# Mutations at the interface of an antibody Fv and an ABM domain-containing protein

Target, an ABM domain-containing protein from Actinomycetes: MIIEHADITVTAGREAEFEAAFLRGREVVAKSAGFRWARLVRQVESPTSYLLLIGWETLEAHTVGFRESELFPQWRGIVGEFFAVPPTIVHYESDLTPADEG

Starting Fv: VH: EVQLVQSGAEVKKPGASVKVSCKASGYNILSGAIHWVRQAPGQGLEWIGGILPALGKAVYRRKFQGRVTMTADTSTSTVYMELSSLRSEDTAVYYCARGDYPKNALVWGQGTLVTVSS VL: DVQVTQSPSSLSASVGDRVTITCRSSQSLPSIPSVNFISWYLHKPGKAPQLLIYETSNRASGVPDRFSGSGSGTDFTLTISSLQPEDFATYYCMQKWYVLRTFGQGTKVEIK

Here is the predicted structure of the unmutated complex.
């Protein structure tokens, strides 16, 4: 599994609109083959900054399967207007933390 | 550093085929698309098609459908474009280009001159 | 198919001039407001094309400030605010629509 890490800066004053838009946009991304989960969190130190984490089965599920599909422009059409600057995106390998089976 | 290095110039006769290679270094060809674009003398850039190795498929511009085949060899990080039934109007510089993820743009190889003459 | 038309086909200019090149998309695919994947390239004979602008208005790394992009809907513009000797080249816009790529026919910028 691969974790997409997207740093998103939202235009000041449009945070609530972006948050609502993300919920709609998540439904689009979730249709993509290999999508596992998505989490959006807001930065405490800079409230216009958000971290978007998306779990993908493989790197290529994101970078090819999603990004070269018709779902990608639909996603960008929902959330893209809120970006103050282009998002910074990197990927991480699987979570190294052992699961607790309590 | 990411680089796309293409095979050398080719001279072919009409009716023949040509196979141009594009070797990627510093870039996993499974992680994106590789596109092929050509420029005939005095003409603009023309997209031929693209290969998506991770999905096991290629998409070709309709004009080239049936004459072009794109393949990938992940063990050597190399993609190929083969153009068959060559005509004089296929004389061009052929470029491979990778997606410049996440910018939705292209980063180009150095080009390969293919000359088709009798 | 989506078609992309550049204007002008060529122009002559002097060092220091402001140059504007336009690119118009045909919208034969469904229109998606606020989503236009337009990029601009500089191309010199014997060299690979060089990315200048991505996603309408963002400069690629290492591209000088004199290059800027703008536009919306179907109409897009590349501007060179003060032309330099190294800027004499052919310029192309490209539209991305998922896997499809469509180039404008190019604009040759020549020294006067």
């Amino acid at each position: 599994m691969i974790i997409e890490h997207a740093d998103i800066t939202v235009t000041a004053g449009r945070e609530a609109e972006f948050e609502a838009a993300f919920l709609r946009g998540r439904e689009v991304v979730a249709k993509s083959a290999g999508f596992r989960w998505a989490r959006l969190v807001r930065q405490v130190e800079s409230p216009t900054s958000y971290l978007l984490l998306i779990g993908w089965e493989t790197l290529e599920a994101h970078t090819v399967g999603f990004r070269e599909s018709e779902l990608f422009p639909q996603w960008r059409g929902i959330v893209g207007e809120f970006f103050a600057v282009p998002p910074t995106i990197v990927h991480y390998e699987s979570d190294l933390t052992p699961a607790d089976e309590g | 550093e990411v680089q796309l290095v293409q095979s050398g110039a080719e001279v072919k006769k009409p009716g023949a085929s040509v196979k141009v290679s594009c070797k990627a270094s510093g870039y996993n060809i499974l992680s994106g698309a590789i596109h092929w674009v050509r420029q005939a003398p005095g003409q603009g850039l023309e997209w031929i098609g693209g290969i998506l190795p991770a999905l096991g498929k290629a998409v070709y511009r309709r004009k080239f459908q049936g004459r072009v085949t794109m393949t990938a060899d992940t063990s050597t990080s190399t993609v190929y474009m083969e153009l068959s039934s060559l005509r004089s109007e296929d004389t061009a510089v052929y470029y491979c280009a990778r997606g410049d993820y996440p910018k939705n743009a292209l980063v180009w190889g150095q080009g390969t001159l293919v000359t088709v003459s009798s | 198919d989506v078609q992309v038309t550049q204007s002008p086909s060529s122009l002559s200019a002097s060092v220091g001039d402001r140059v504007t090149i336009t690119c118009r998309s045909s919208q034969s695919l469904p229109s998606i407001p606020s989503v236009n994947f337009i990029s601009w390239y500089l191309h010199k004979p014997g060299k690979a094309p060089q990315l200048l602008i991505y996603e309408t208005s963002n400069r690629a790394s290492g591209v000088p400030d004199r290059f800027s992009g703008s536009g919306s809907g179907t109409d897009f513009t590349l501007t060179i605010s003060s032309l330099q000797p190294e800027d004499f080249a052919t310029y192309y816009c490209m539209q991305k629509w998922y896997v499809l790529r469509t180039f404008g026919q190019g604009t040759k910028v020549e020294i006067k």

The site is largely helical. The heavy chain covers target Glu60, Thr63, Val64 and Arg67 and reaches His91 on a strand. The light chain lies against target Phe72 and Pro73 and forms salt bridges with target Glu68 and Arg76.

All structures and changes in binding are predicted, not measured. Numbering is sequential along each chain and follows no antibody scheme. Each variant is made from, and compared with, the best design so far, called the template.

## 1. Heavy-chain N104G; light-chain V35E, F37E and E55Q

With heavy-chain N104G and light-chain V35E, F37E and E55Q, the variant's predicted grip on the target is far looser than before. No reliable complex emerges.

In the template, light-chain Val35 and Phe37 of CDR-L1 rest against target Pro73 and Arg76, and Phe37 also meets target Phe72. Light-chain Glu55 pairs with target Arg76, while heavy-chain Asn104 only brushes the site. Putting two carboxylates on a largely nonpolar patch and neutralizing a salt bridge are both plausibly costly, but their effects cannot be separated. The template is unchanged.

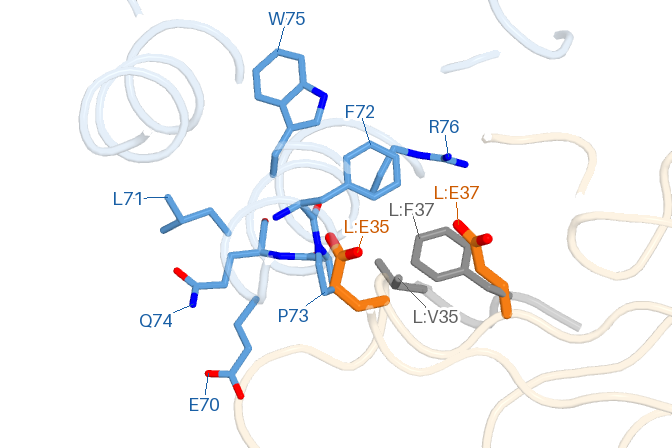
Light-chain V35E and F37E overlaid on the template's pose near target Phe72, Pro73 and Arg76, with old side chains gray, new ones orange and target residues blue. These views use one predicted model apiece and draw its polar contacts as dashes; the description keeps to bonds found in a majority of the models.

## 2. Heavy-chain G32H

When heavy-chain G32H is present, the binder's hold is expected to loosen greatly. Gly32, in CDR-H1, grazes target Thr63 and Val64. The variant cannot be placed with confidence, possibly because an imidazole ring has no room so close to the helix. Glycine stays.

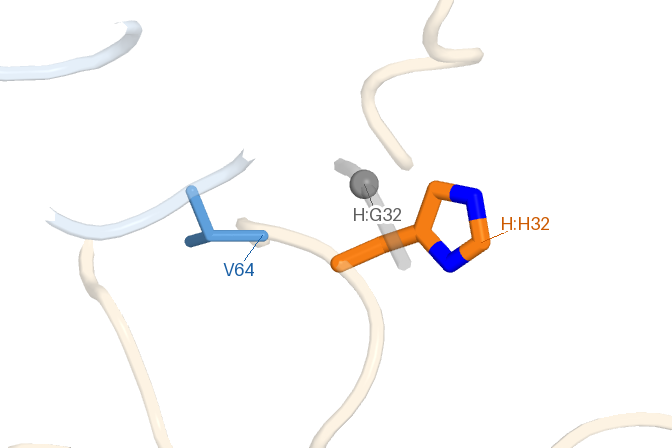
Heavy-chain G32H beside target Val64.

## 3. Heavy-chain S31N and G56D; light-chain V35P and Y98A

After heavy-chain S31N and G56D and light-chain V35P and Y98A, the computed affinity is higher. All four mutations enter the template.

Heavy-chain Asn31 keeps the backbone hydrogen bond that serine made to target Thr63, and heavy-chain position 56 has no lasting target contact either way. Light-chain Pro35 touches target Pro73 and Arg76 more lightly than valine did. Light-chain Ala98, in CDR-L3, still lies against target Ser69 and Glu70, so that contact needs no aromatic ring. These contacts do not explain the gain, and no single mutation can be credited.

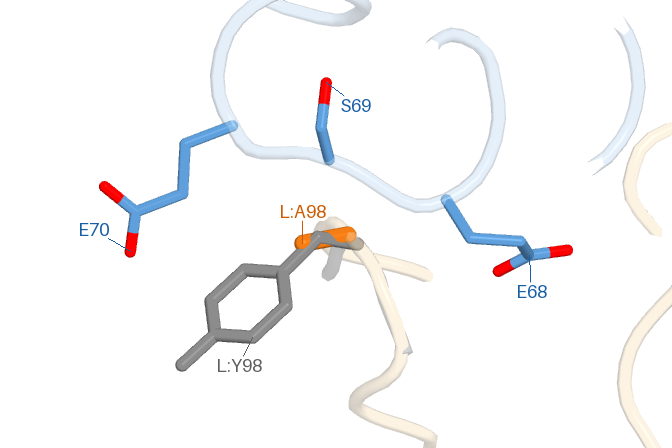
Light-chain Y98A beside target Glu68, Ser69 and Glu70.

## 4. Heavy-chain L30K; light-chain P30G, I32L and K96Y

Carrying heavy-chain L30K and light-chain P30G, I32L and K96Y, the binder is impaired in predicted binding relative to the template. It also sits differently on the target.

Light-chain Lys96 of CDR-L3 hydrogen-bonds to the backbone of target Arg67, a residue that tyrosine only skims. Light-chain position 32 trades packing against target Gln74 for a glancing contact with target Glu81. Position 30 remains marginal in the heavy chain and without steady contact in the light chain. The lost bond and packing may both contribute. None of the mutations is kept.

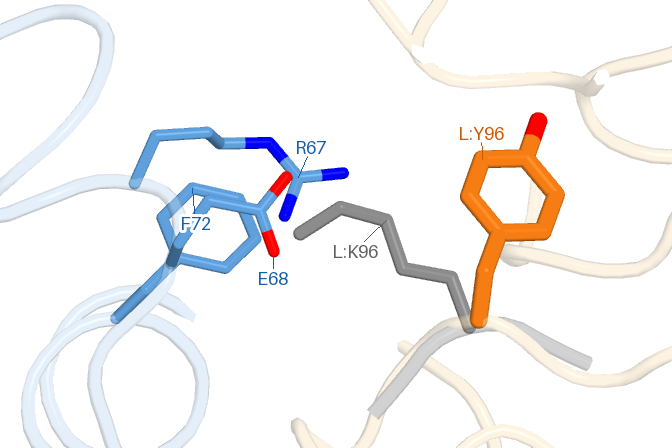
Light-chain K96Y with target Arg67, Glu68 and Phe72.

## 5. Light-chain L29H

The light-chain L29H variant's modelled grip is tighter than before, and it becomes the template. Neither leucine nor histidine at this CDR-L1 position makes steady contact with the target, and elsewhere heavy-chain Tyr101 loses its packing against target Thr63. The contacts leave the gain unexplained, although an indirect effect on loop shape is possible.

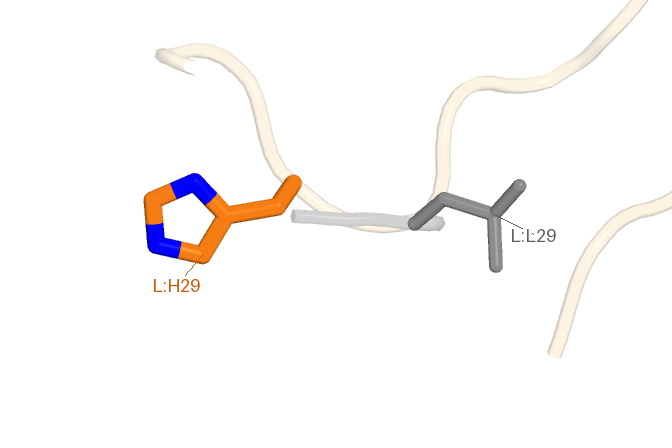
Light-chain L29H, with the previous binder overlaid on the new pose and no target residue near enough to draw.

## 6. Light-chain E55Y

With light-chain E55Y in place, the binder's hold is predicted to loosen sharply. Glu55, in CDR-L2, forms a salt bridge with target Arg76, whereas the variant has no dependable bound arrangement. A bulky, neutral phenol probably cannot stand in for the carboxylate opposite the arginine. The template keeps glutamate.

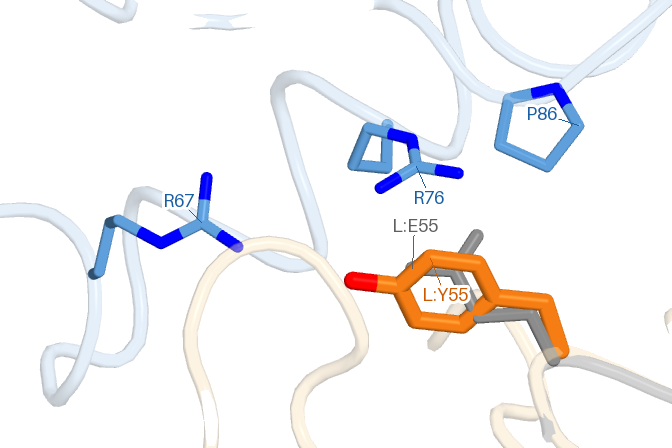
Light-chain E55Y overlaid on the template's pose near target Arg67, Arg76 and Pro86.

## 7. Light-chain A98R

After light-chain A98R, the predicted affinity is much lower. Ala98 sits against target Ser69 and Glu70, and although arginine might seem a good partner for that glutamate, no convincing complex forms. Size alone is an unlikely cause, since the starting design accommodates tyrosine. A long, charged side chain may instead be poorly placed to pair here. Alanine is retained.

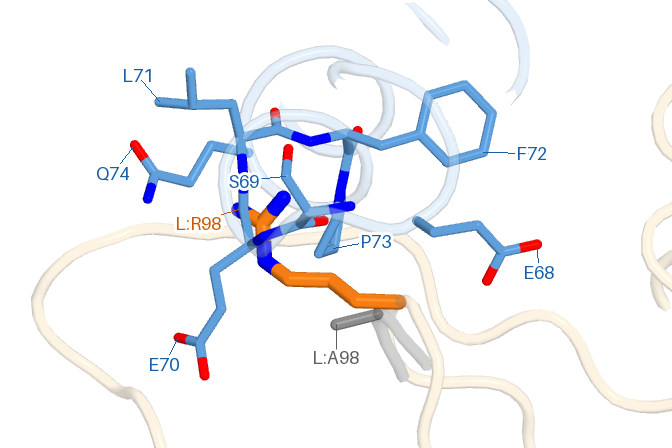
Light-chain A98R overlaid on the template's pose near target Glu68, Ser69 and Glu70.

## 8. Heavy-chain L30K, G32H and N104G; light-chain P33K

Carrying heavy-chain L30K, G32H and N104G and light-chain P33K, the binder is severely impaired in computed binding. Its placement is uncertain, and the template stands.

In the template, heavy-chain Asn104 of CDR-H3 hydrogen-bonds to target Arg67 and contacts target Phe72, and light-chain Pro33 rests on target Gly77. Heavy-chain Leu30 and Gly32 make only faint contact. G32H is very damaging alone in variant 2 and may suffice here, so the cost of the other mutations is unknown.

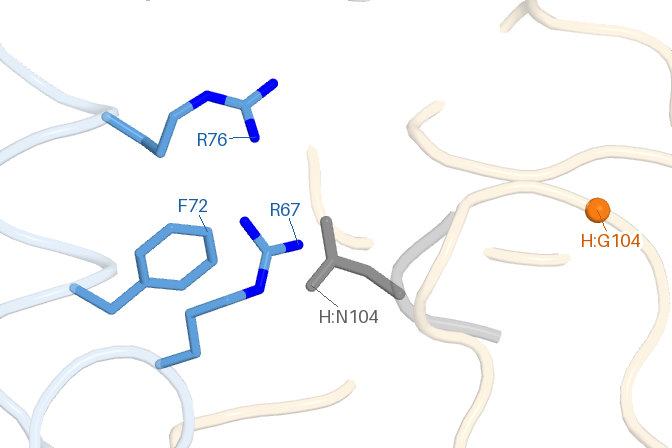
Heavy-chain N104G overlaid on the template's pose near target Arg67, Phe72 and Arg76.

## 9. Light-chain E55D

The light-chain E55D variant's predicted grip is looser than before. Aspartate keeps the charge but loses the salt bridge to target Arg76, probably because it is one methylene shorter. Light-chain Pro33 also leaves target Gly77, while heavy-chain Tyr101 regains target Thr63. Together with the larger loss for tyrosine, this suggests that both charge and reach matter. Glutamate stays.

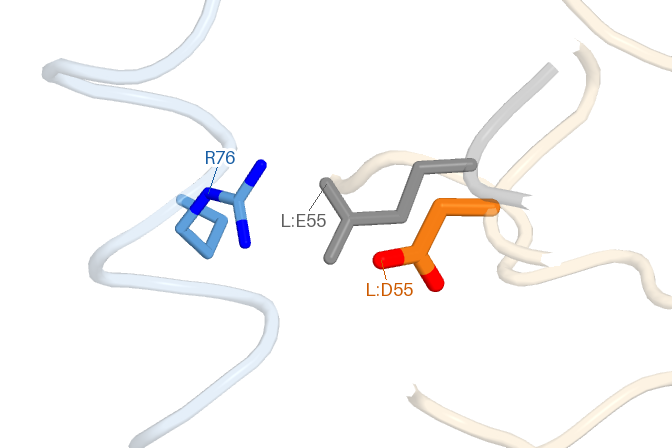
Light-chain E55D beside target Arg76.

## 10. Heavy-chain P102Q

Provided heavy-chain P102Q is present, the binder's hold is expected to tighten. The mutation joins the template.

Pro102, in CDR-H3, makes a backbone hydrogen bond to target Arg67. Glutamine instead lies against target Ile89, on a strand, and hydrogen-bonds to its backbone. Heavy-chain Tyr101 gains a backbone bond to target Arg67 and packs against target Thr63 in place of His62, while heavy-chain Asn104 loses its bond to target Arg67. The long amide side chain plausibly adds an anchor on the strand, though the neighbouring rearrangements may also contribute.

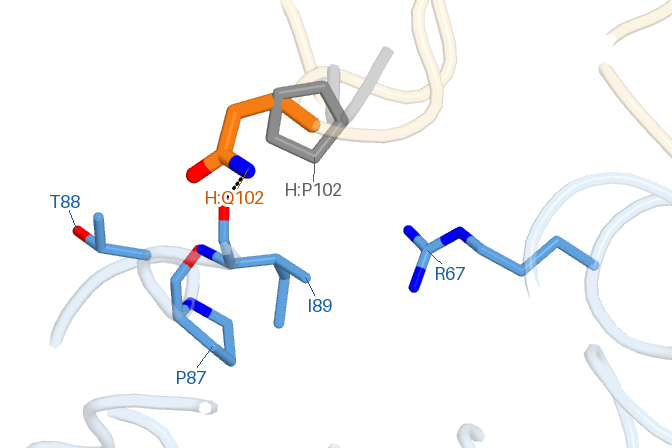
Heavy-chain P102Q with target Arg67, Pro87, Thr88 and Ile89.

## 11. Heavy-chain L52V; light-chain P33A, F37P and A98E

After heavy-chain L52V and light-chain P33A, F37P and A98E, the modelled affinity is far lower. No trustworthy pose is found, and nothing is carried forward.

Three mutations shrink packing residues: heavy-chain Leu52 on target Val64 and Glu68, light-chain Pro33 on target Gly77, and light-chain Phe37 on target Phe72, Pro73 and Arg76. The fourth puts a carboxylate where alanine meets target Glu70. Lost packing and charge repulsion are both plausible, but neither is isolated.

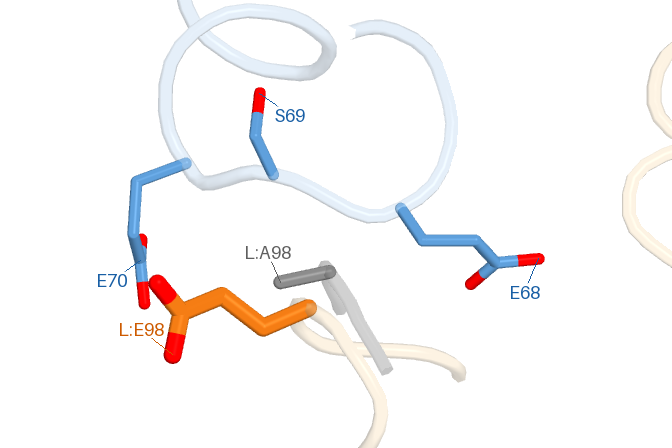
Light-chain A98E overlaid on the template's pose near target Glu68, Ser69 and Glu70.

## 12. Heavy-chain L55Y

Carrying heavy-chain L55Y, the binder is greatly impaired in predicted binding. Leu55 of CDR-H2 rests on target Val64, whereas tyrosine meets target Phe72 and Pro73 in a different binding pose. The larger ring may not fit beside the valine, and its new contacts apparently do not compensate. Leucine is retained.

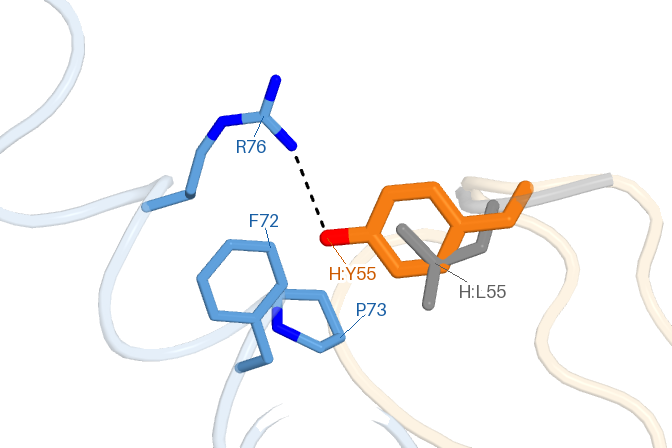
Heavy-chain L55Y near target Phe72, Pro73 and Arg76, with the template overlaid on the new pose.

## 13. Heavy-chain Y101D

The heavy-chain Y101D variant's computed grip is much looser than before. Tyr101 of CDR-H3 spans target Thr63 and Arg67 on the helix and Ile89 and His91 on the strand. With aspartate, the complex is poorly defined. A short carboxylate presumably cannot replace this broad packing, even with an arginine nearby. The template keeps tyrosine.

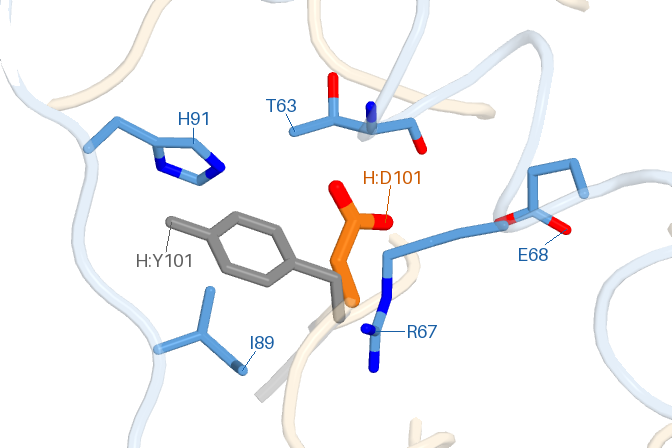
Heavy-chain Y101D overlaid on the template's pose near target Thr63, Arg67, Ile89 and His91.

## 14. Heavy-chain G99S

With heavy-chain G99S present, the binder's hold is expected to stay about the same. Gly99 of CDR-H3 has no persistent target contact, and serine adds a hydrogen bond to target Glu68. That bond may only repay the cost of stripping water from the polar groups. The mutation is not adopted.

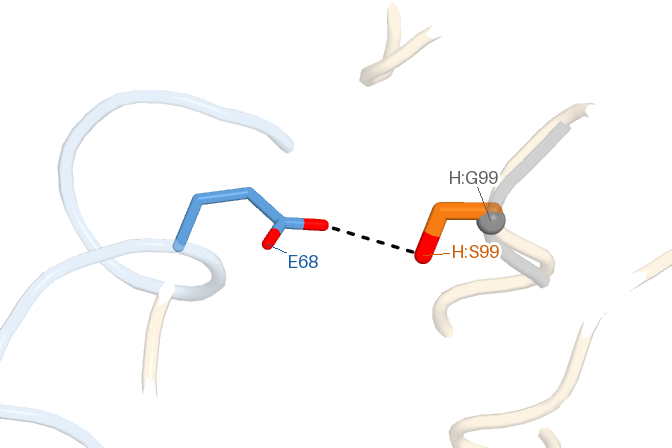
Heavy-chain G99S beside target Glu68.

## 15. Heavy-chain L52P

After heavy-chain L52P, the predicted affinity is lower. Leu52 of CDR-H2 lies against target Val64 and Glu68, while proline merely grazes Val64. Reduced nonpolar coverage is the likely cause, perhaps together with backbone strain. Leucine stays.

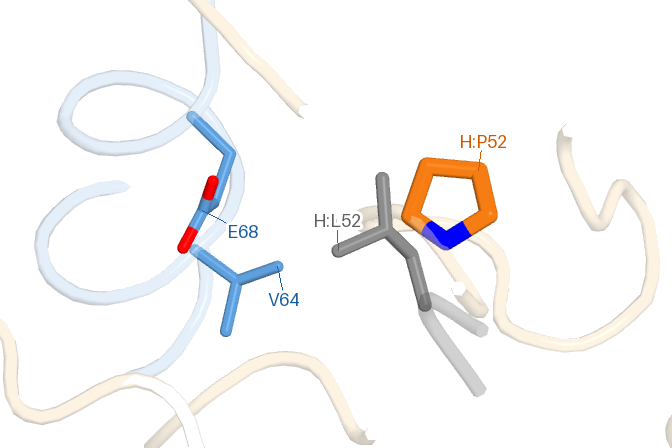
Heavy-chain L52P with target Val64 and Glu68.

## The best design and what the target favors

The best design carries heavy-chain S31N, G56D and P102Q and light-chain L29H, V35P and Y98A. It is predicted to bind far better than the starting Fv, with moderate confidence in the modelled interface.

Final Fv: VH: EVQLVQSGAEVKKPGASVKVSCKASGYNILNGAIHWVRQAPGQGLEWIGGILPALDKAVYRRKFQGRVTMTADTSTSTVYMELSSLRSEDTAVYYCARGDYQKNALVWGQGTLVTVSS VL: DVQVTQSPSSLSASVGDRVTITCRSSQSHPSIPSPNFISWYLHKPGKAPQLLIYETSNRASGVPDRFSGSGSGTDFTLTISSLQPEDFATYYCMQKWAVLRTFGQGTKVEIK

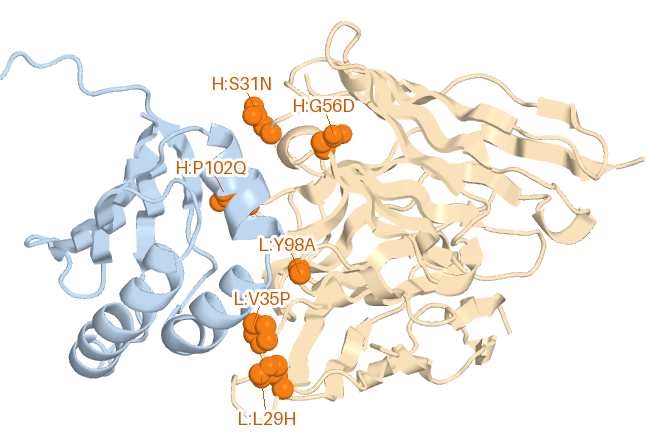
The final complex, with the target pale blue, the binder pale orange and side chains that differ from the start as orange spheres.

In the heavy chain, the predictions favor leucines at positions 52 and 55 over target Val64, a broad side chain such as Tyr101 between helix and strand, and Gln102 reaching the backbone of target Ile89. In the light chain, they favor the full reach of Glu55 toward target Arg76, an uncharged residue such as alanine at 98, and His29 for reasons that remain unclear. Light-chain Phe37 supplies aromatic packing and Lys96 a hydrogen bond to the target backbone, although both are mutated only in combination with other positions.

The predictions argue against histidine in place of heavy-chain Gly32, and against proline at 52, tyrosine at 55 and aspartate at 101 in that chain. They also disfavor a shorter or neutral side chain at light-chain 55 and arginine at light-chain 98. On this surface, an added hydrogen bond or a nearby opposite charge is not enough by itself to improve predicted binding.